This site on an acyl-CoA thioesterase from Bdellovibrionota poses a mixed chemical problem: hydrophobic side chains lie among glutamines, acids and lysines. A binder has to cover the greasy patches while satisfying the polar groups beside them. Ours is a nanobody, numbered sequentially along its chain rather than by an antibody scheme. All structures and outcomes here are computed predictions, and real binding may differ.

Target sequence: MDKLKSAQKYEYEIQIKENHLDTFGHVNNAVYLQLCEEARWEIITENGFGIQEIQQLGIGPVILEVNIKFQKELKLREKIKISTQCIAIRGKVLEIQHEIMNEKNEICSIALFTIGIFDTKKRKIISPIPLWYKSIGVEIEEY

Starting nanobody: EVQLVESGGGVVQPGGSLRLSCVASRIDVSLNYMAWYRQTPGNQRDWLATINDDGDTRYADSVKGRFTVSRDNAKNTVYLQMNSLRPEDTALYYCRDFSYDYWGQGTLVTVSS

The predicted pose of the binder on its target:
């Protein structure tokens, strides 16, 4: 049973600039992942699980899998929106979806990240603590 | 609800020692990530030490070698042993439960001649 009760949807706005482009003037595929990562860091830092807390606890998010679809090109100087929302909990890991939208609100890319919490002392993926769920806007069902 | 109650603060001379206690209720300290912080007026709270559910510890560089975090599971209590205290250790000391993001009220430590 998926224990996801609800998940907040976040939006992050950023402008495509020259440093996002490859030598052919296109946004490099790896940059899509970097933009999604930037969006996630803004959320978790604002919600109290940023790099300081990760270092203090010795635990932090790690990406285990990414599935990304490219549907429309991102254009130079375009102000894009990146949504972020957990859509499922699979045991110890979260499935977090990003949608990247252009200025016309057309979906340009959809990315699904499988993210776990790694403990550096235990050297393994652990069950998420409540602070992790809170940091990404997740409420869980309690049994 | 979770409650954390710090005690053991007081006035001590430089070079002295104190042991702070944090008694927890409605959580099991042995199953959670517990931490100590301190705060001086006009500044953000500074992290000092963390003890995880396996008993692993981590320390800020400023206190490493002088402070020791430990716990007594039977008393549901986390301790901060502070040795070789310095005037700059004067602060309000807080216990934190990372799992549920709860804080105690703090206990005052004053290091002065």
């Amino acid at each position: 049973m998926d224990k996801l009760k609800s998940a907040q949807k976040y939006e992050y706005e950023i402008q495509i600039k020259e440093n996002h482009l490859d030598t052919f003037g296109h946004v490099n595929n790896a940059v899509y992942l970097q933009l999604c990562e930037e969006a996630r860091w803004e959320i978790i830092t604002e919600n109290g699980f940023g790099i300081q807390e990760i270092q203090q606890l010795g635990i932090g998010p790690v990406i285990l899998e990414v599935n990304i679809k490219f549907q429309k090109e991102l254009k130079l100087r375009e102000k894009i929106k990146i949504s972020t929302q957990c859509i499922a909990i699979r045991g110890k890991v979260l499935e977090i979806q990003h949608e990247i939208m252009n200025e016309k609100n057309e979906i340009c890319s959809i990315a699904l990240f499988t993210i776990g919490i790694f403990d550096t002392k235990k050297r393994k993926i652990i069950s998420p603590i409540p602070l992790w769920y809170k940091s990404i806007g997740v409420e869980i069902e309690e049994y | 609800e979770v409650q954390l109650v710090e005690s053991g603060g007081g006035v001590v001379q430089p070079g002295g020692s104190l042991r702070l206690s944090c008694v927890a209720s409605r959580i099991d300290v042995s199953l959670n990530y517990m931490a100590w912080y301190r705060q001086t007026p006009g500044n953000q709270r500074d992290w000092l030490a963390t003890i995880n559910d396996d008993g692993d510890t981590r320390y800020a560089d400023s206190v490493k070698g002088r402070f020791t975090v430990s716990r007594d599971n039977a008393k549901n209590t986390v301790y901060l042993q502070m040795n070789s205290l310095r005037p700059e250790d004067t602060a309000l000391y807080y216990c934190r439960d990372f799992s549920y993001d709860y804080w105690g009220q703090g206990t005052l430590v004053t290091v002065s001649s």

Each round tests a replacement in the nanobody against the incumbent, the best design so far.

## Round 1: Arg96

Problem: What does R96I, exchanging a positive charge in CDR3 for a branched hydrocarbon, do?

Solution: Predicted binding is sharply reduced. Arg96 only grazes the target's Gln56, yet with isoleucine the model cannot place the nanobody reliably. So slight a contact does not explain the loss; the arginine may support the loop's shape.

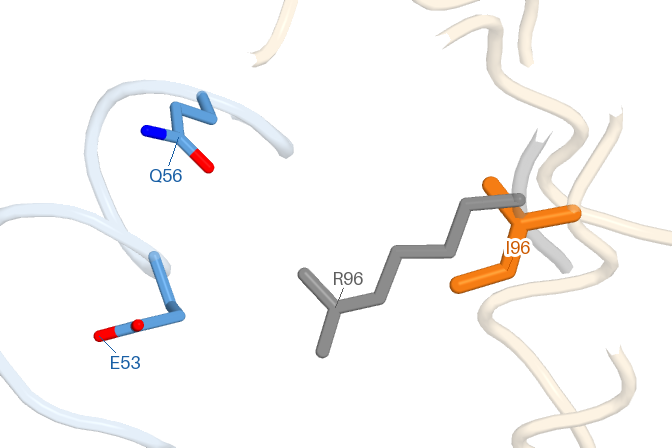
R96I near the target's Glu53 and Gln56, with the old side chain gray, the new one orange and target residues blue. The close-ups each come from a single predicted structure, whose polar contacts are dashed; the description keeps to bonds found in a majority of the models.

## Round 2: Asp56

Problem: What follows when D56G removes a side chain from CDR2?

Solution: Predicted binding is essentially unchanged, and the incumbent stays. Asp56 rests against the target's Lys121, whereas glycine makes no lasting contact. That packing seems to contribute little.

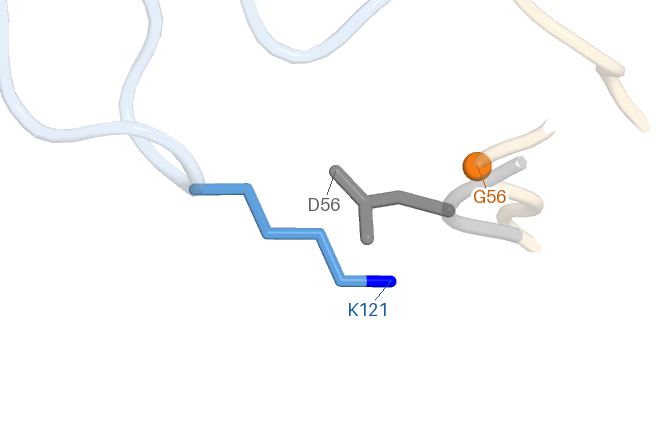
D56G beside the target's Lys121.

## Round 3: Ser99

Problem: How does S99I, putting a larger, greasier residue in CDR3, fare?

Solution: The modelled interface deteriorates. The backbone of Ser99 hydrogen-bonds to that of the target's Leu131, and the isoleucine variant has no dependable pose. Branching so near the main chain may hinder this close approach.

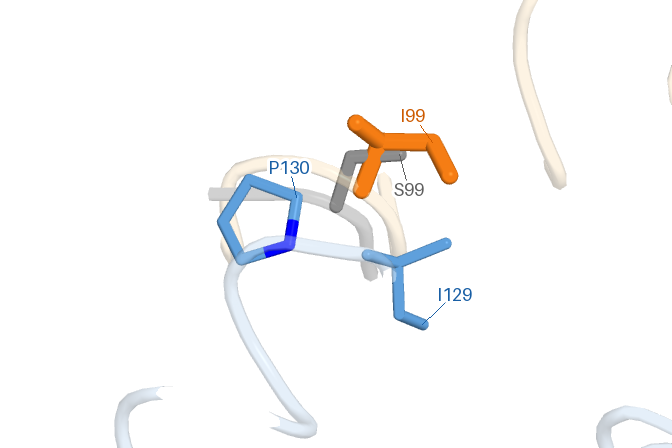
S99I with the target's Ile129 and Pro130.

## Round 4: Asn52

Problem: What happens when N52D turns a CDR2 amide into an acid?

Solution: This is expected to hurt. Asn52 lightly brushes the target's Asp119 and Lys122. Aspartate forms a salt bridge with the lysine but also brings its negative charge close to Asp119, and the repulsion probably outweighs the attraction.

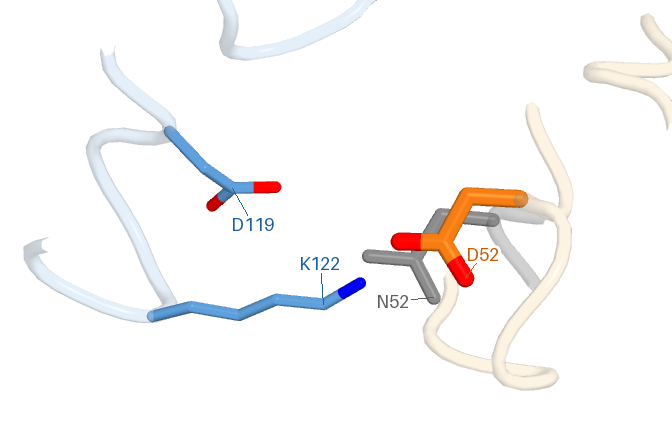
N52D with the target's Asp119 and Lys122.

## Round 5: Tyr33

Problem: What is the effect of Y33F, which removes a hydroxyl from CDR1?

Solution: The modelled interface holds about level, so tyrosine stays. Both rings lie against the target's Leu57, Ile59 and Ile129, and only the hydrogen bond to its Asp119 disappears. Hydrophobic packing appears to be this position's main job.

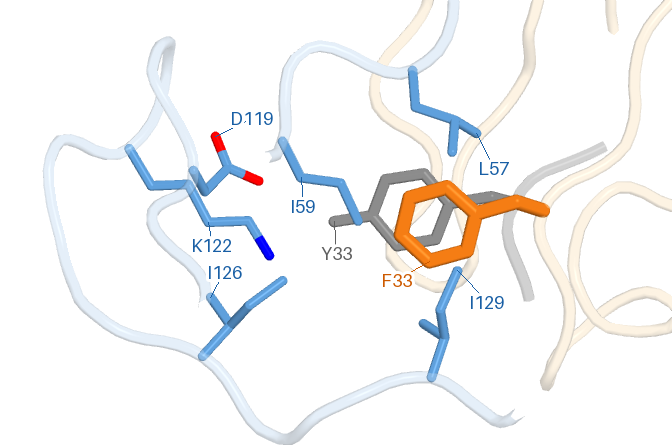
Y33F among the target's Leu57, Ile59, Asp119, Lys122, Ile126 and Ile129.

## Round 6: Asp53

Problem: How does the design respond to D53G, a change from acid to glycine in CDR2?

Solution: Predicted binding is improved, and this variant becomes the incumbent. Asp53 has a salt bridge to the target's Lys122, while glycine has no persistent partner. The nanobody's Tyr33 also loses its hydrogen bond to target Asp119. Lost contacts do not explain a gain, but glycine may relax the loop or ease the crowding of acids.

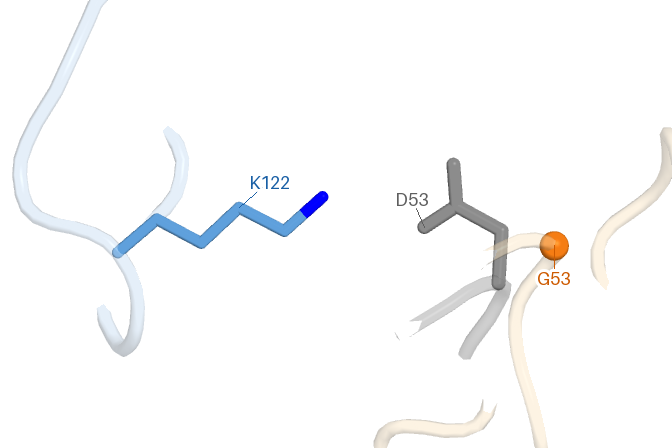
D53G beside the target's Lys122.

## Round 7: Phe98

Problem: What comes of F98E, which swaps a CDR3 ring for a carboxylate?

Solution: The modelled interface deteriorates badly. Phe98 nestles against the target's Glu53, Gln56 and Leu57; with glutamate, no convincing arrangement emerges. The likely cause is a lost hydrophobic surface, compounded by placing an acid near another acid.

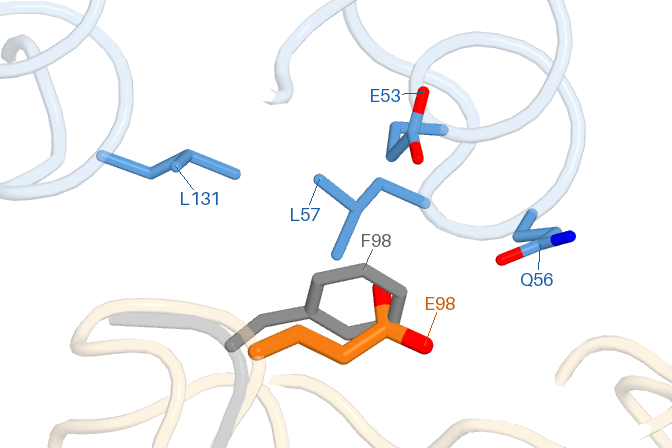
F98E, with the variant laid onto the earlier design's pose, beside the target's Glu53, Gln56, Leu57 and Leu131.

## Round 8: Arg58

Problem: What does reversing a CDR2 charge with R58D do?

Solution: It is expected to hurt severely. Arg58 hydrogen-bonds to the backbone of the target's Gln55 and lies over its Gly58. The aspartate variant cannot be placed with confidence, plausibly because this short acid can neither reach a backbone carbonyl there nor donate to it.

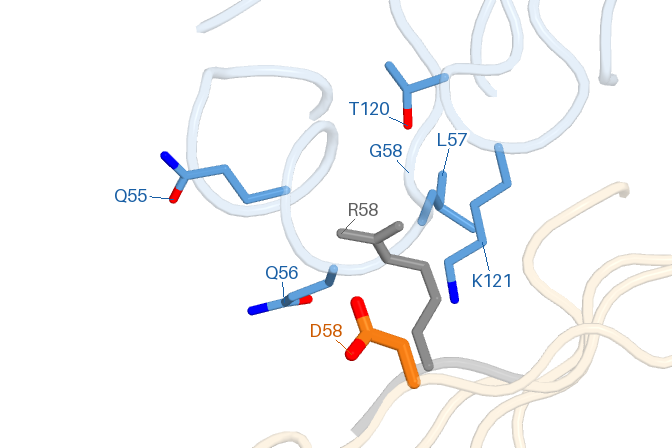
R58D with the target's Gln55, Gln56, Leu57, Gly58, Thr120 and Lys121.

## Round 9: Tyr100

Problem: How does Y100W, enlarging an aromatic residue in CDR3, turn out?

Solution: The modelled interface improves, so tryptophan is carried forward. Both residues sit against the target's Pro130, and the broader indole may cover the proline ring better. Nearby, the nanobody's Asp101 gains packing with target Leu131, while its Ser99 no longer leans on Pro130.

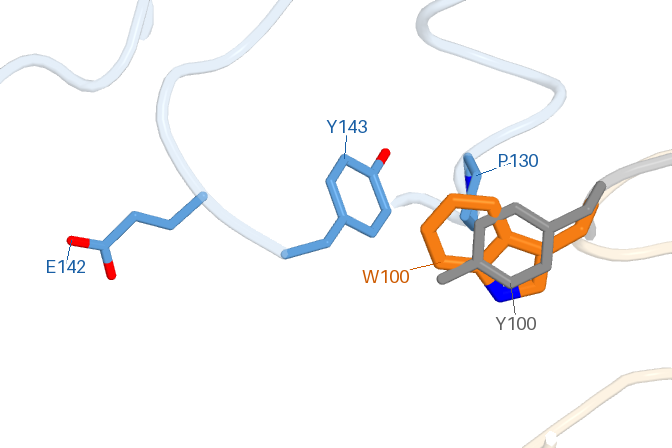
Y100W with the target's Pro130, Glu142 and Tyr143.

## Round 10: Arg96

Problem: What happens with R96Y, an aromatic ring in place of the CDR3 arginine?

Solution: Predicted binding is greatly reduced. In this incumbent Arg96 just skims the target's Leu131, and tyrosine leaves the pose uncertain. As with isoleucine, direct contacts offer no explanation, which suggests an indirect role for arginine's charge or shape.

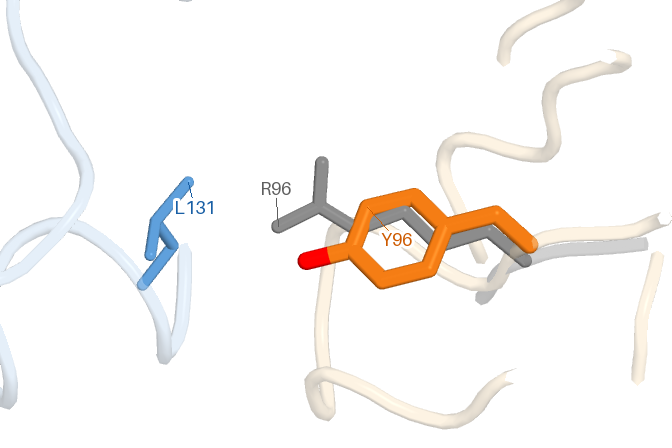
R96Y near the target's Leu131.

## Round 11: Asp54

Problem: What is the result of D54Y, trading a CDR2 acid for a ring?

Solution: The modelled interface deteriorates sharply. Asp54 both packs against the target's Lys122 and forms a salt bridge with it. Tyrosine keeps only the packing, so the charge pairing is probably what matters.

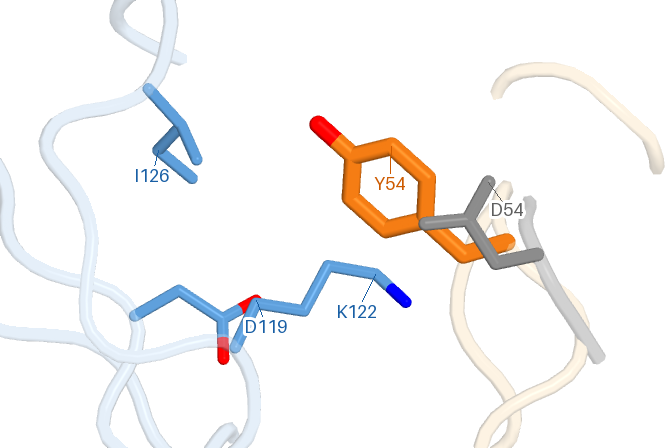
D54Y with the target's Asp119, Lys122 and Ile126.

## Round 12: Asp54

Problem: How does D54L, with a nonpolar side chain nearer aspartate's size, compare with the incumbent?

Solution: Predicted binding is heavily reduced. Leucine cannot reproduce the salt bridge to the target's Lys122, and the model settles on no trustworthy pose. Together with tyrosine, it points to a need for negative charge here, even though the neighbouring Asp53 was dispensable.

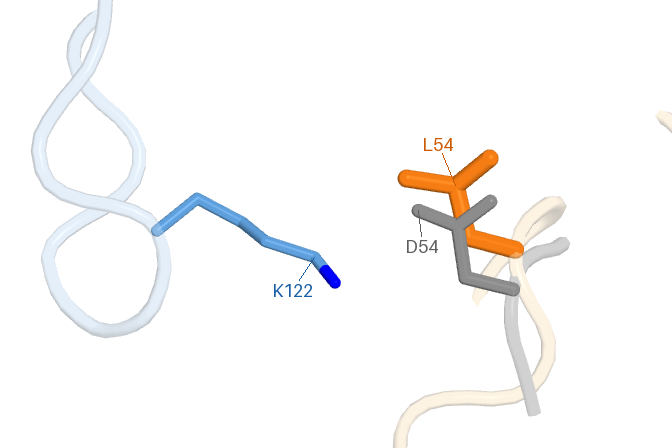
D54L beside the target's Lys122.

## Round 13: Phe98

Problem: What does F98H, giving CDR3 a smaller and more polar ring, do?

Solution: This replacement is expected to hurt a great deal. Phe98 now touches the target's Glu53, Gln56, Leu57 and Leu131, but histidine retains only Glu53 and Leu57. The nanobody's Asp101 also slips off Leu131. Both histidine and glutamate suggest that this spot needs a large nonpolar surface.

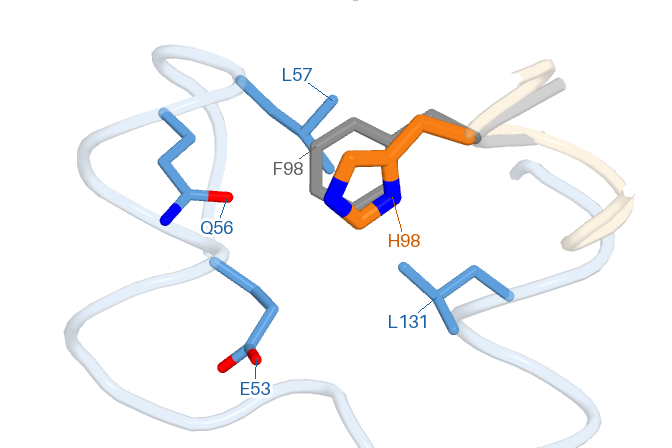
F98H among the target's Glu53, Gln56, Leu57 and Leu131.

## Round 14: Thr57

Problem: What follows from T57G, another glycine in CDR2?

Solution: Predicted binding is about the same, and threonine remains. Its marginal contact with the target's Lys121 vanishes, as does the packing of the nanobody's Asp54 on target Lys122. Neither seems to carry much weight.

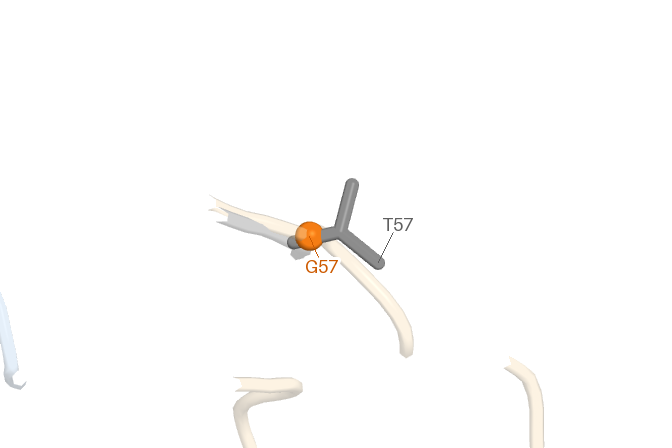
T57G, with no target residue close enough to be drawn.

## Round 15: Leu31

Problem: How does L31G, stripping a hydrophobic side chain from CDR1, fare?

Solution: It is expected to help, and it joins the incumbent. Neither leucine nor glycine keeps in touch with the target, and the nanobody's Asp54 loses its packing on target Lys122 while retaining the salt bridge. The contacts leave the gain unexplained; CDR1 may simply adopt a more favorable shape.

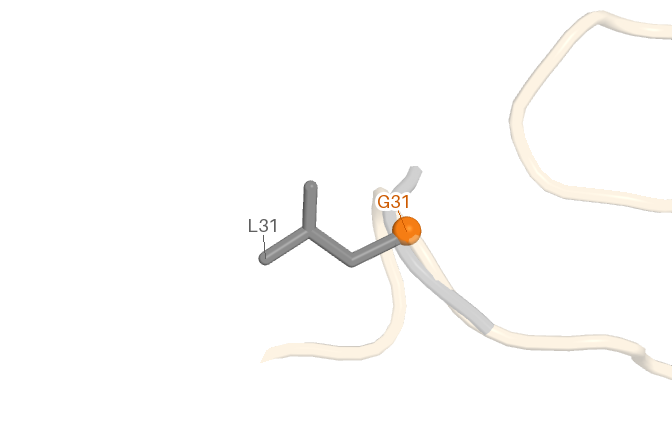
L31G, with no target residue close enough to be drawn.

## Round 16: Ser99

Problem: What happens when S99D adds an acid to CDR3?

Solution: The modelled interface is effectively unchanged, so serine stays. Aspartate preserves the backbone hydrogen bond with the target's Leu131 and adds packing on its Ile129 and Pro130. Elsewhere, the nanobody's Asp56 meets target Lys121 and its Asp101 leaves Leu131. Given the isoleucine result, a small polar residue seems to suit this backbone pairing.

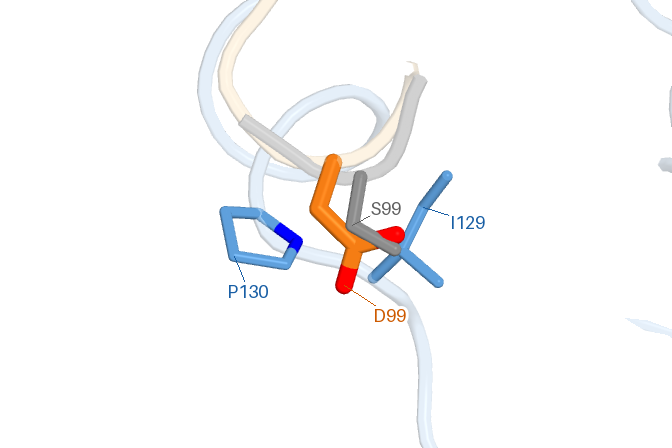
S99D with the target's Ile129 and Pro130.

## Round 17: Asp101

Problem: What is the effect of D101I, making a charged CDR3 position hydrophobic?

Solution: Predicted binding is strongly reduced. Asp101 rests on the target's Leu131, and isoleucine touches both Leu131 and Lys134. The nanobody also gains packing from Asp56 to target Lys121 and from Ser99 to target Pro130. However, Ser99 loses its backbone hydrogen bond to Leu131, and the nanobody's Phe98 parts from target Gln56. The added contacts apparently cannot make up for a shifted CDR3.

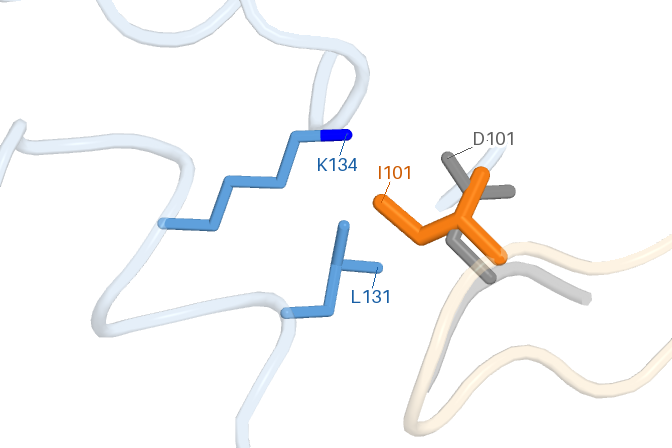
D101I with the target's Leu131 and Lys134.

## Round 18: Asp101

Problem: What does the charge reversal D101K in CDR3 bring?

Solution: The modelled interface deteriorates greatly. Lysine gives up the contact with the target's Leu131 and finds no stable substitute. The nanobody's Thr50 gains packing on target Leu57, but its Phe98 again leaves Gln56. Both replacements suggest that aspartate helps seat CDR3, perhaps aided by attraction to the target's Lys134, although their salt bridge in the starting design does not persist in the incumbent.

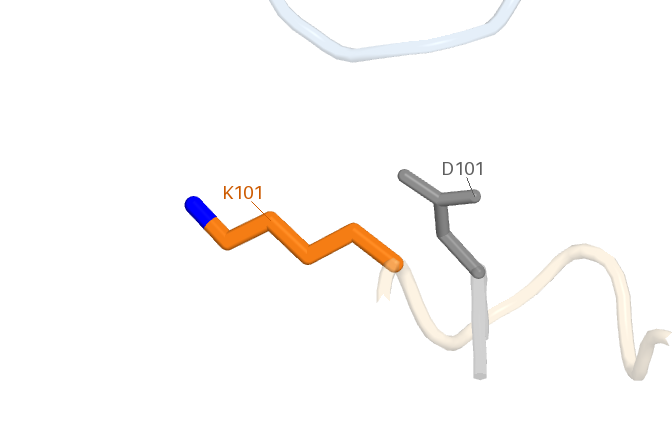
D101K, with the old binder laid onto the new pose and no target residue close enough to be drawn.

## What the target wants

The best design overall combines D53G, Y100W and L31G. Its interface is modelled with confidence, and its predicted binding is much improved over the start.

Final nanobody: EVQLVESGGGVVQPGGSLRLSCVASRIDVSGNYMAWYRQTPGNQRDWLATINGDGDTRYADSVKGRFTVSRDNAKNTVYLQMNSLRPEDTALYYCRDFSWDYWGQGTLVTVSS

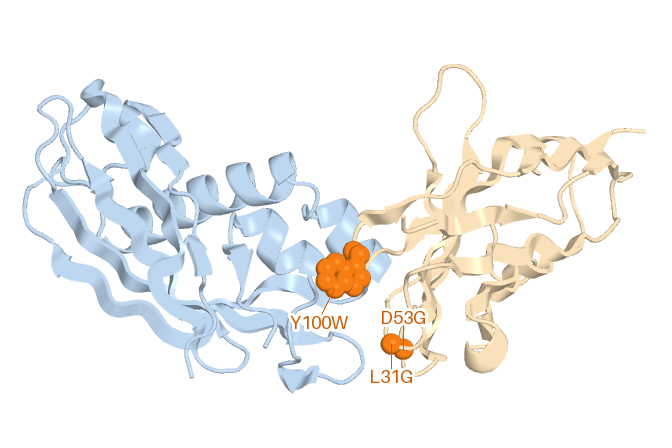
The final complex, with the target pale blue, the binder pale orange and side chains that differ from the start as orange spheres.

The predictions favor aromatic cover for the target's hydrophobic patches: the nanobody's Phe98 against Leu57 and Leu131, Trp100 on Pro130, and tyrosine or phenylalanine at 33 over Leu57, Ile59 and Ile129.

They also favor well-placed polar groups. The nanobody's Asp54 pairs with target Lys122, its Arg58 reaches the backbone of target Gln55, and serine or aspartate at 99 preserves the backbone bond to target Leu131. Arg96 and Asp101 are worth keeping despite their modest contacts. The nanobody's Tyr37, Trp47 and Thr50 engage target Gln56, though none was varied. Glycine is favored at 31 and 53 and tolerated at 56 and 57.

On these predictions, avoid an acid at nanobody position 52, near the target's Asp119, along with polar residues at 98, isoleucine at 99, loss of the charges at 54, 96 and 101, and charge reversal at 58.